The starting design is an antibody Fv modelled against a bacterial EndoU nuclease domain-containing protein, with loops from both VH and VL spread across the target's strands. The binding effects described here are plausible, but they and the structures are computed, not measured.

Target: MHNDNGGAPHEKADLIDAKARKHILDGDASGGGHRSGTGMPGKCEFPAGWSDDKIIKAILDVATDPASAVRPGGGGRQVVEGTRGGVDIRVIVEPVSKGGRIVTGFPLNLPRNP

Starting design: VH: QVQLVQSGAEVKKPGSSVKVSCKASGGSISDDIISWVRQAPGQGLEWMGWIMPSDGDTNYAQKFQGRVIITADESSNTAYMELNSLKSEDTAVYYCAKEEYEFIRRGGRSSSVLRVIWGQGTMVTVSS VL: DIVLTQTPLSLPVSLGDQASISCRSSQSLNSPLLRYFLHWYLQKPGQSPKLLIYKVSNRASGVPDRFSGSGSGTDFTLKISRVEAEDLGVYFCSQSTFDLAYTFGAGTKLELK

Predicted starting complex, target first:
């Protein structure tokens, strides 16, 4: 149950809204589509056998882990990287001034679709 | 080895402007944040602003908003800081600083190393 | 802007002493949803500042293990286990988030008694 008091997200799960979840898993007009089997051209997919919940949890875990690698990503965004289950994951986080929600997350060390 | 070399010392009159250059060698400025920081004689460090040269985004300290312009020229690998409407209290050493991030993956872990490279400083003296 | 308050402003020591420098921020730097980066710099007379500690507790390349950083929230500490002559100078804490204004503390001068 989310605590909706009209402000910035208070819990880890609040960092990925329904739009970001759809973008990450299914894709949309701006890209995404990283669930196994989506076939999006040029995209890396998470391993076959990873459920949607496992994908989202891995992304959340990387984004919130203080030990994750972090660098600037332009426009004030943060690029956050970590490894879960042998998968190198990059997470893009909105600027601090905009509440720091997760924009997307995707694997790095897996083959890209043609 | 990345180095930042700044333009030479300047003596300016009140009301004029100064433009300090910061040229990088041994690495590109394109994907890094370049900050400008000043230090008045005997005083602490004062951040003036930054630029991300790859997208041209800038952020200025409120104290300098409207007087400072930070730019970058990727083709010459050089950042610039221009300070307008100079006053005697703008007398300071002006530094550029480049933040370099290196992602390292070892043993199934990702980590980042931060290096910050500083220019040698440029003394700007504002006097009548 | 986030204000960083350093204490003490002057820290007289004898060589071999343990030294401790505090940096307090006007708002929390470790949000569960956001990342703020607290760094420490050392500036020796006539020199540019040098990165010492980044992201609270990580030593920069070439920094001896007698330097350690710790803290969270609003309270951060730099410690030197045994002060050497090369450690004398002014220490600054700083914070950044990549999209907000960076700020520095006022500095702590580490000097001989």
């Amino acid at each position: 149950m989310h605590n909706d008091n009209g402000g910035a997200p208070h819990e880890k799960a609040d960092l990925i809204d329904a739009k970001a979840r759809k973008h990450i898993l299914d894709g949309d007009a701006s890209g995404g589509g990283h669930r196994s089997g989506t076939g999006m051209p040029g995209k890396c997919e998470f391993p076959a056998g990873w459920s949607d919940d496992k994908i989202i949890k891995a992304i959340l875990d990387v984004a919130t882990d203080p030990a994750s690698a972090v660098r600037p990503g332009g426009g004030g965004r943060q690029v956050v990287e970590g490894t879960r289950g042998g998968v190198d994951i990059r997470v893009i986080v909105e600027p601090v001034s905009k509440g720091g929600r997760i924009v997307t997350g995707f694997p790095l060390n897996l083959p890209r679709n043609p | 080895q990345v180095q930042l070399v700044q333009s030479g010392a300047e003596v300016k009159k009140p009301g004029s402007s100064v433009k300090v250059s910061c040229k990088a060698s041994g690495g590109s400025i394109s994907d890094d944040i370049i900050s400008w920081v000043r230090q008045a004689p005997g005083q602490g460090l004062e951040w003036m602003g930054w630029i991300m040269p790859s997208d041209g985004d800038t952020n200025y300290a409120q104290k300098f908003q409207g007087r400072v312009i930070i730019t970058a020229d990727e083709s010459s690998n050089t950042a610039y800081m221009e300070l307008n409407s100079l006053k005697s209290e703008d007398t300071a050493v002006y530094y550029c600083a480049k933040e370099e991030y290196e992602f390292i993956r070892r043993g199934g872990r990702s980590s980042s190393v931060l290096r910050v490279i500083w220019g040698q400083g440029t003394m700007v003296t504002v006097s009548s | 802007d986030i204000v960083l308050t350093q204490t003490p402003l002057s820290l007289p020591v004898s060589l071999g002493d343990q030294a401790s420098i505090s940096c307090r921020s006007s708002q929390s730097l470790n949000s569960p949803l956001l990342r703020y980066f607290l760094h420490w710099y050392l500036q020796k007379p006539g020199q540019s500042p040098k990165l010492l500690i980044y992201k609270v507790s990580n030593r920069a390349s070439g920094v001896p293990d007698r330097f350690s950083g710790s803290g969270s929230g609003t309270d951060f500490t730099l410690k030197i286990s045994r002060v050497e002559a090369e450690d004398l100078g002014v220490y600054f804490c700083s914070q950044s988030t990549f999209d907000l204004a960076y700020t520095f503390g006022a500095g702590t001068k580490l000097e001989l008694k």

Numbering runs sequentially along each chain. Antibody residues carry a VH or VL label, and unlabelled residues belong to the target.

VH Y101, VH F103 and VL F98 gather their rings around the strand from A69 to P72. On one side, VH R105 forms salt bridges with E81 and D88. On the other, VL D99 hydrogen-bonds to the loop at V96 and S97.

The first variant, VH G108N/R109I with VL T97P, is predicted to be binding-neutral. VH N108 keeps glycine's backbone hydrogen bond to T83 and adds some packing. However, VH I109 finds no steady partner, and VL P97 gives up threonine's contact with V96. The starting design stays.

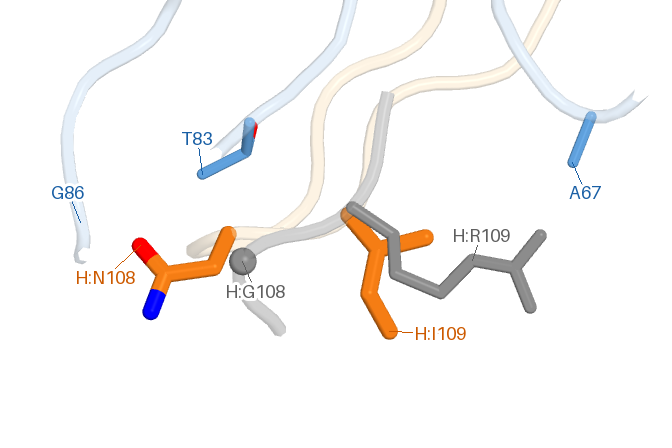
VH G108N/R109I near T83 and G86, with old side chains gray, new ones orange and target residues blue. Here and below, any dashes link polar atoms that lie close in one sampled model; only those that persist from model to model count as bonds in the text.

Against the starting design, VH Y101E with VL T97L/L100E is predicted to bind worse and is dropped. VH Y101 originally lies against R71 and P72, and both VL residues touch V96. The variant has no reliable pose, but trading hydrophobic packing surfaces for charged glutamates is a plausible cost.

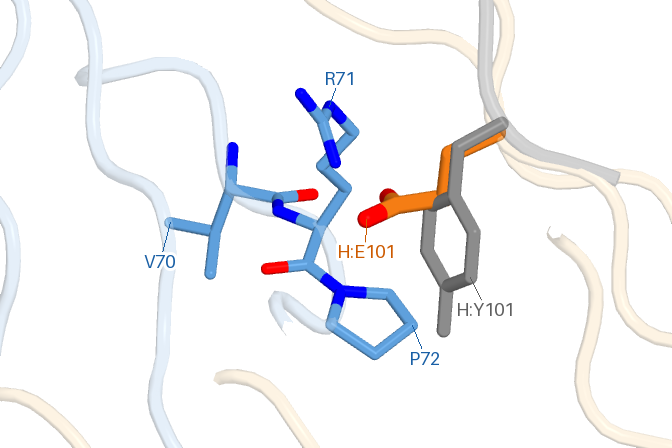
VH Y101E laid onto the earlier design's pose, beside V70, R71 and P72.

With VH G108L and VL L33G/R35T, the binder is expected to be far looser, so the starting design stands. The changes replace a glycine bonded to T83, a leucine touching L15 and an arginine reaching A63, V70 and Q78. Without a trustworthy pose, the responsible change is unclear.

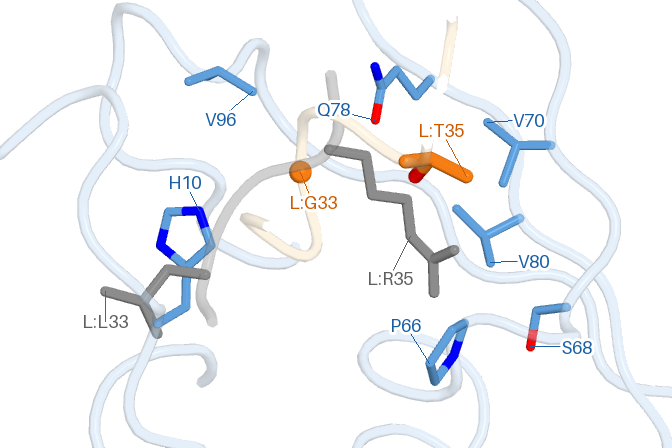
VL L33G/R35T among target residues including V70, Q78 and V96.

VH M52Y/S110R with VL P32V strengthens predicted binding and becomes the best design so far. Where serine only rested against E81 and G82, VH R110 forms a salt bridge with E81 and reaches D88, a good chemical match for this acidic patch. VH Y52 extends methionine's P72 contact to G74, and VL V32 settles against K12 and T64, where proline only grazed T64. Together these appear to outweigh lost hydrogen bonds to G75 and T83.

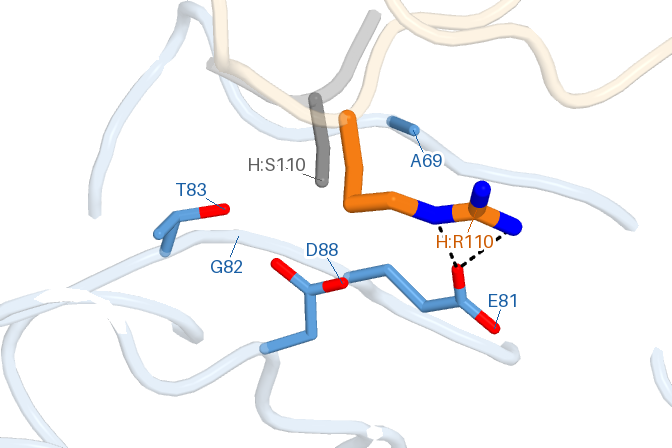
VH S110R beside E81, G82 and D88.

On that new background, VH Y52W/G108P with VL F98V is neutral for computed binding and is not kept. Tryptophan adds a hydrogen bond to the G73 backbone, while proline, like glycine, only brushes T83. VL V98 touches P72 and G76 but loses the ring's reach to V70, R71 and Q78. The pose shifts, and gains may offset losses.

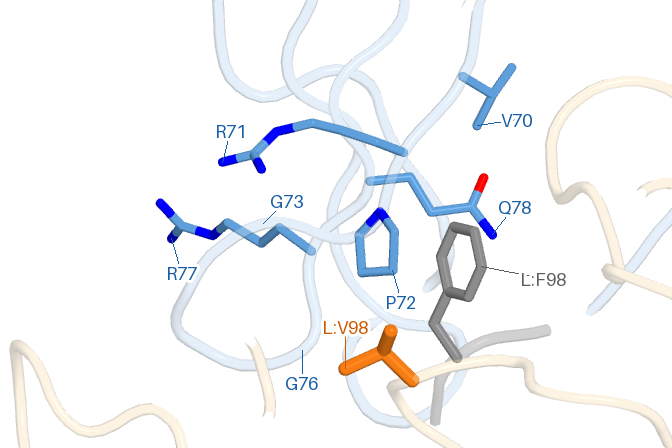
VL F98V with V70, R71, P72, G76 and Q78.

The VH I33V/D55N and VL L100F variant is predicted to match the best design so far, which stays. The shorter VH V33 pulls back from P72, and VH N55 remains as peripheral as the aspartate. VL F100 loses leucine's packing against V96 and S97, suggesting those contacts are dispensable here.

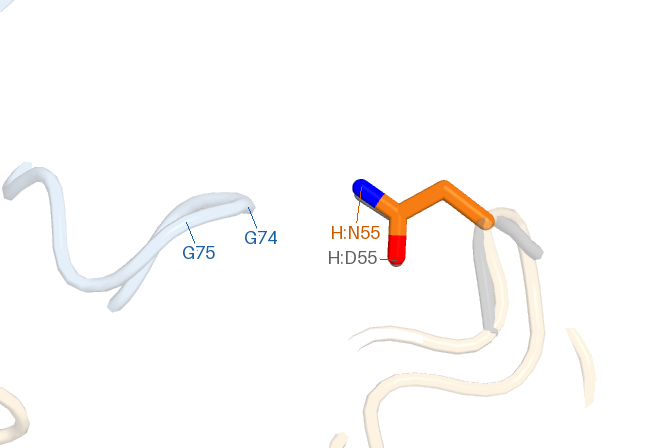
VH D55N near G74 and G75, with the old binder laid onto the new pose.

VH Y101K/F103R with VL F98E yields a much looser binder in the predictions and is discarded. The aromatic rings covering A69 through P72 all become charged side chains. No dependable pose emerges, but stripping away that broad hydrophobic cover is a likely explanation.

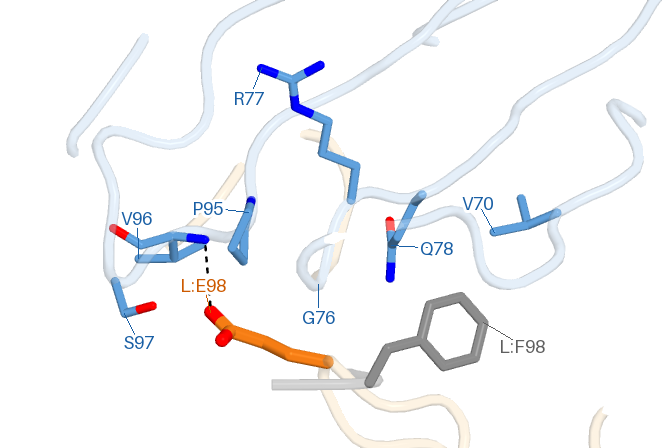
VL F98E near V70, Q78 and P95.

VL R35V alone leaves modelled binding about unchanged and is not adopted. Arginine's hydrogen bonds to A63 and Q78 give way to valine packing against V70. Exposed hydrogen bonds compete with water, which may explain why a small hydrophobic contact can stand in for them.

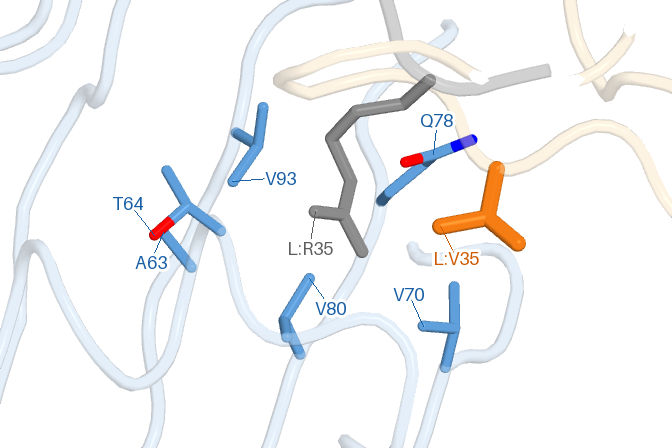
VL R35V with A63, V70 and Q78.

VH R105Y/S112A with VL F37L is a predicted gain and is carried forward. VH Y105 replaces a salt bridge to D88 with a hydrogen bond and packing, perhaps affordable because VH R110 already supplies positive charge nearby. VH A112 stays against A69 but loses serine's bond to V70. The smaller VL L37 keeps V70 and releases Q78, which now bonds to the backbone of VL L33 instead of VL R35. No single change can claim the improvement.

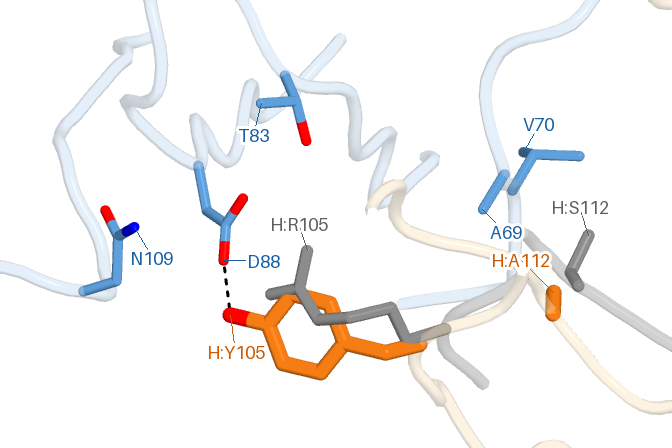
VH R105Y/S112A with A69, V70 and D88.

Compared with that design, VH D57L is computed to bind better, and it too is kept. Aspartate hardly meets G75 and G76, whereas leucine rests on G75. Glycines leave their backbone accessible, and a nonpolar side chain can probably cover it without the cost of pulling water off a charge.

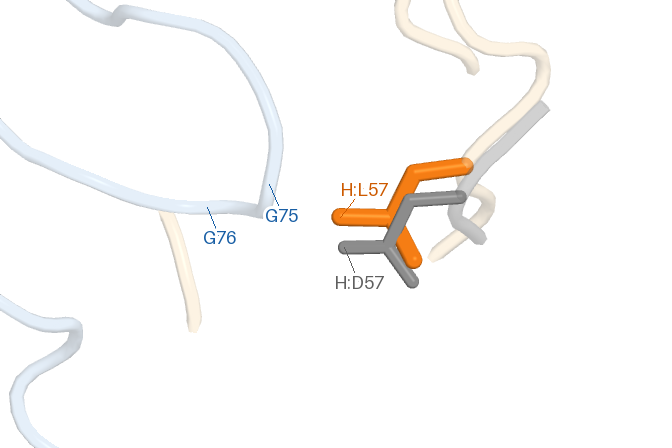
VH D57L beside G75 and G76.

With VH L57T and VL V32E/R35V, the binder is expected to be looser than the best design so far, which stays. Threonine retreats from G75, glutamate loses valine's packing against T64, and VL V35 gives up hydrogen bonds to A63 and Q78 as the pose moves. Since VL R35V was tolerated earlier, the other changes are likelier causes.

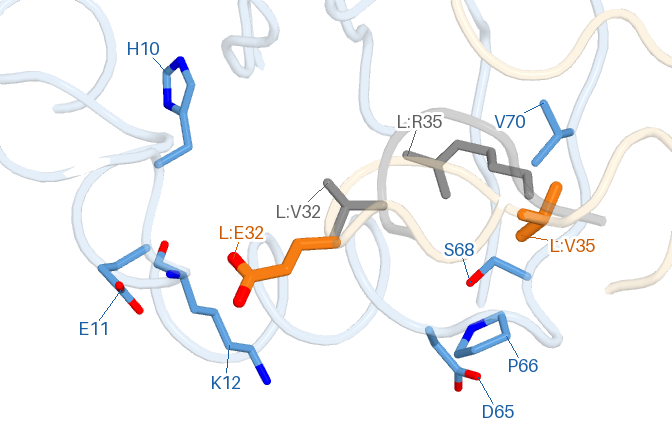
VL V32E/R35V near K12, D65 and V70.

VH R109G with VL Y36T/D99Q sharply weakens predicted binding and is rejected. The first two positions have little or no target contact before or after. VL Q99, however, loses aspartate's hydrogen bonds to V96 and S97, merely touching Q78 and P95. A short carboxylate suits a loop's backbone amides, making this the leading suspect.

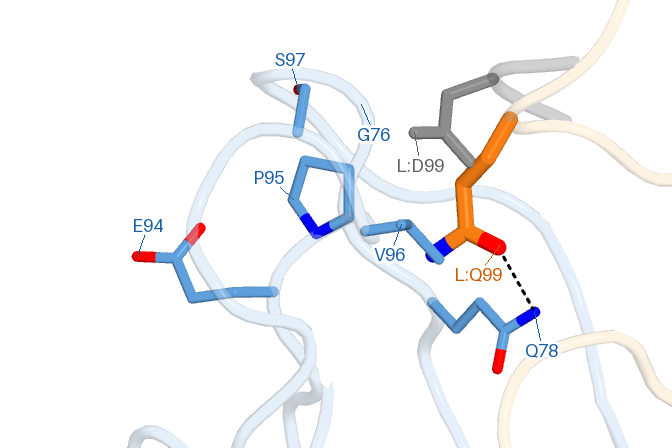
VL D99Q beside Q78, P95, V96 and S97.

VH I33V with VL R35K/L37F is a loss for computed binding and is set aside. Valine still touches P72. Lysine keeps arginine's bond to A63 but loses V70, Q78 and V80. The restored phenylalanine meets V70, while the VL L33 backbone bond to Q78 disappears. That bond arrived alongside VL L37, so the smaller residue may help the loop settle, though lysine could also be responsible.

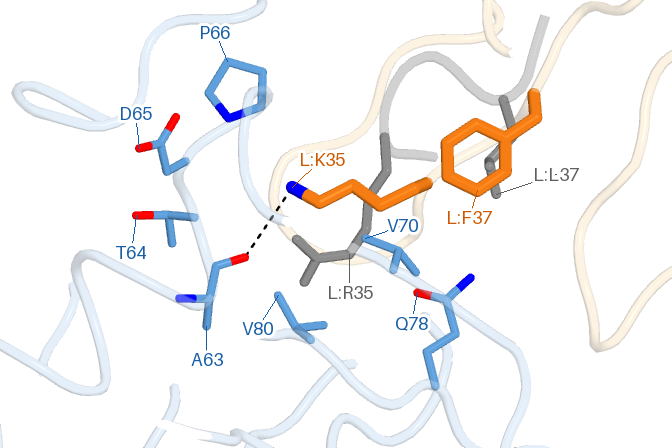
VL R35K/L37F with A63, V70, Q78 and V80.

VL V32P is predicted to be equivalent to the best design so far, and valine stays. Both residues rest against T64. This reversal suggests that the earlier gain involving VL P32V owed more to VH M52Y/S110R.

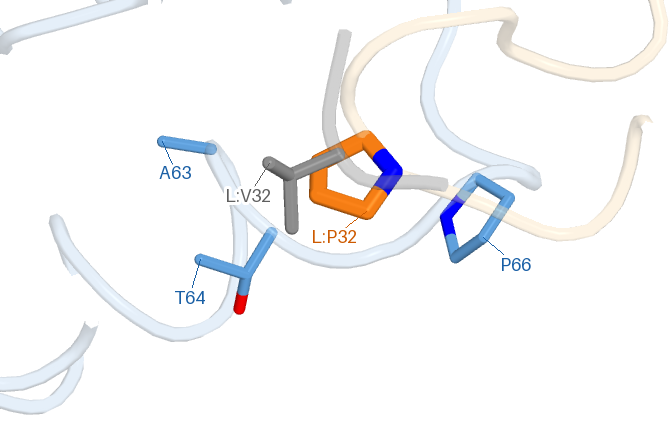
VL V32P near A63, T64 and P66.

With VH D55Y/R109F and VL F98M, the binder is expected to be far looser, and the changes are dropped. VH Y55 trades a hydrogen bond to G75 for packing against G73 and G74, VH F109 finds R84, and VL M98 loses Q78. The pose shifts, taking VH Y52 and VH L57 off the glycines, so the new tyrosine may be competing with its neighbors.

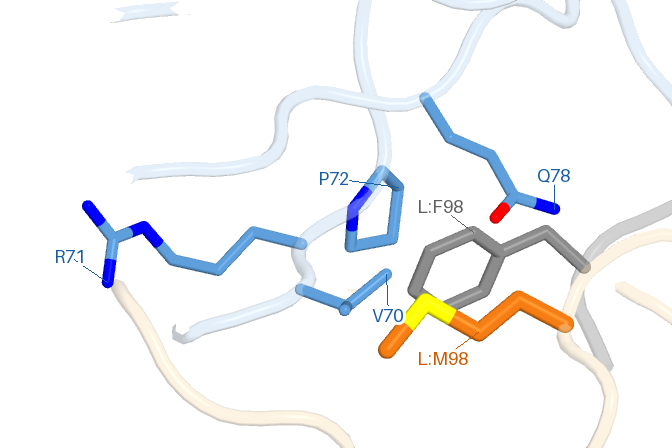
VL F98M with V70, R71, P72 and Q78.

The overall best design carries VH M52Y/D57L/R105Y/S110R/S112A and VL P32V/F37L. It is predicted to bind far better than the start, with moderate confidence in the modelled interface.

Final design: VH: QVQLVQSGAEVKKPGSSVKVSCKASGGSISDDIISWVRQAPGQGLEWMGWIYPSDGLTNYAQKFQGRVIITADESSNTAYMELNSLKSEDTAVYYCAKEEYEFIYRGGRRSAVLRVIWGQGTMVTVSS VL: DIVLTQTPLSLPVSLGDQASISCRSSQSLNSVLLRYLLHWYLQKPGQSPKLLIYKVSNRASGVPDRFSGSGSGTDFTLKISRVEAEDLGVYFCSQSTFDLAYTFGAGTKLELK

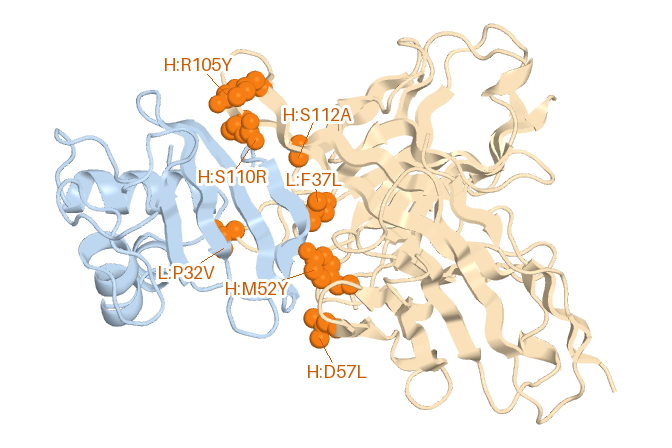
The final complex, with the target pale blue, the binder pale orange and changed side chains as orange spheres.

For this target, the predictions favor aromatic cover over A69 through P72, especially from VH Y101 and VH F103. VL F98 joins them, although valine is tolerated there in one combination. The loop at V96 and S97 appears to want the short, hydrogen-bonding VL D99. The acidic E81 and D88 suit VH R110 paired with VH Y105, while G73 through G75 favor packing from VH Y52 and VH L57 beside a small polar residue at VH 55. VL 32 accepts valine or proline, and leucine at VL 37 accompanies the better results.

The things to avoid, inferred mostly from combined changes, are charges in the aromatic center, a longer neutral side chain at VL 99, and bulk at VH 55 that may displace existing contacts.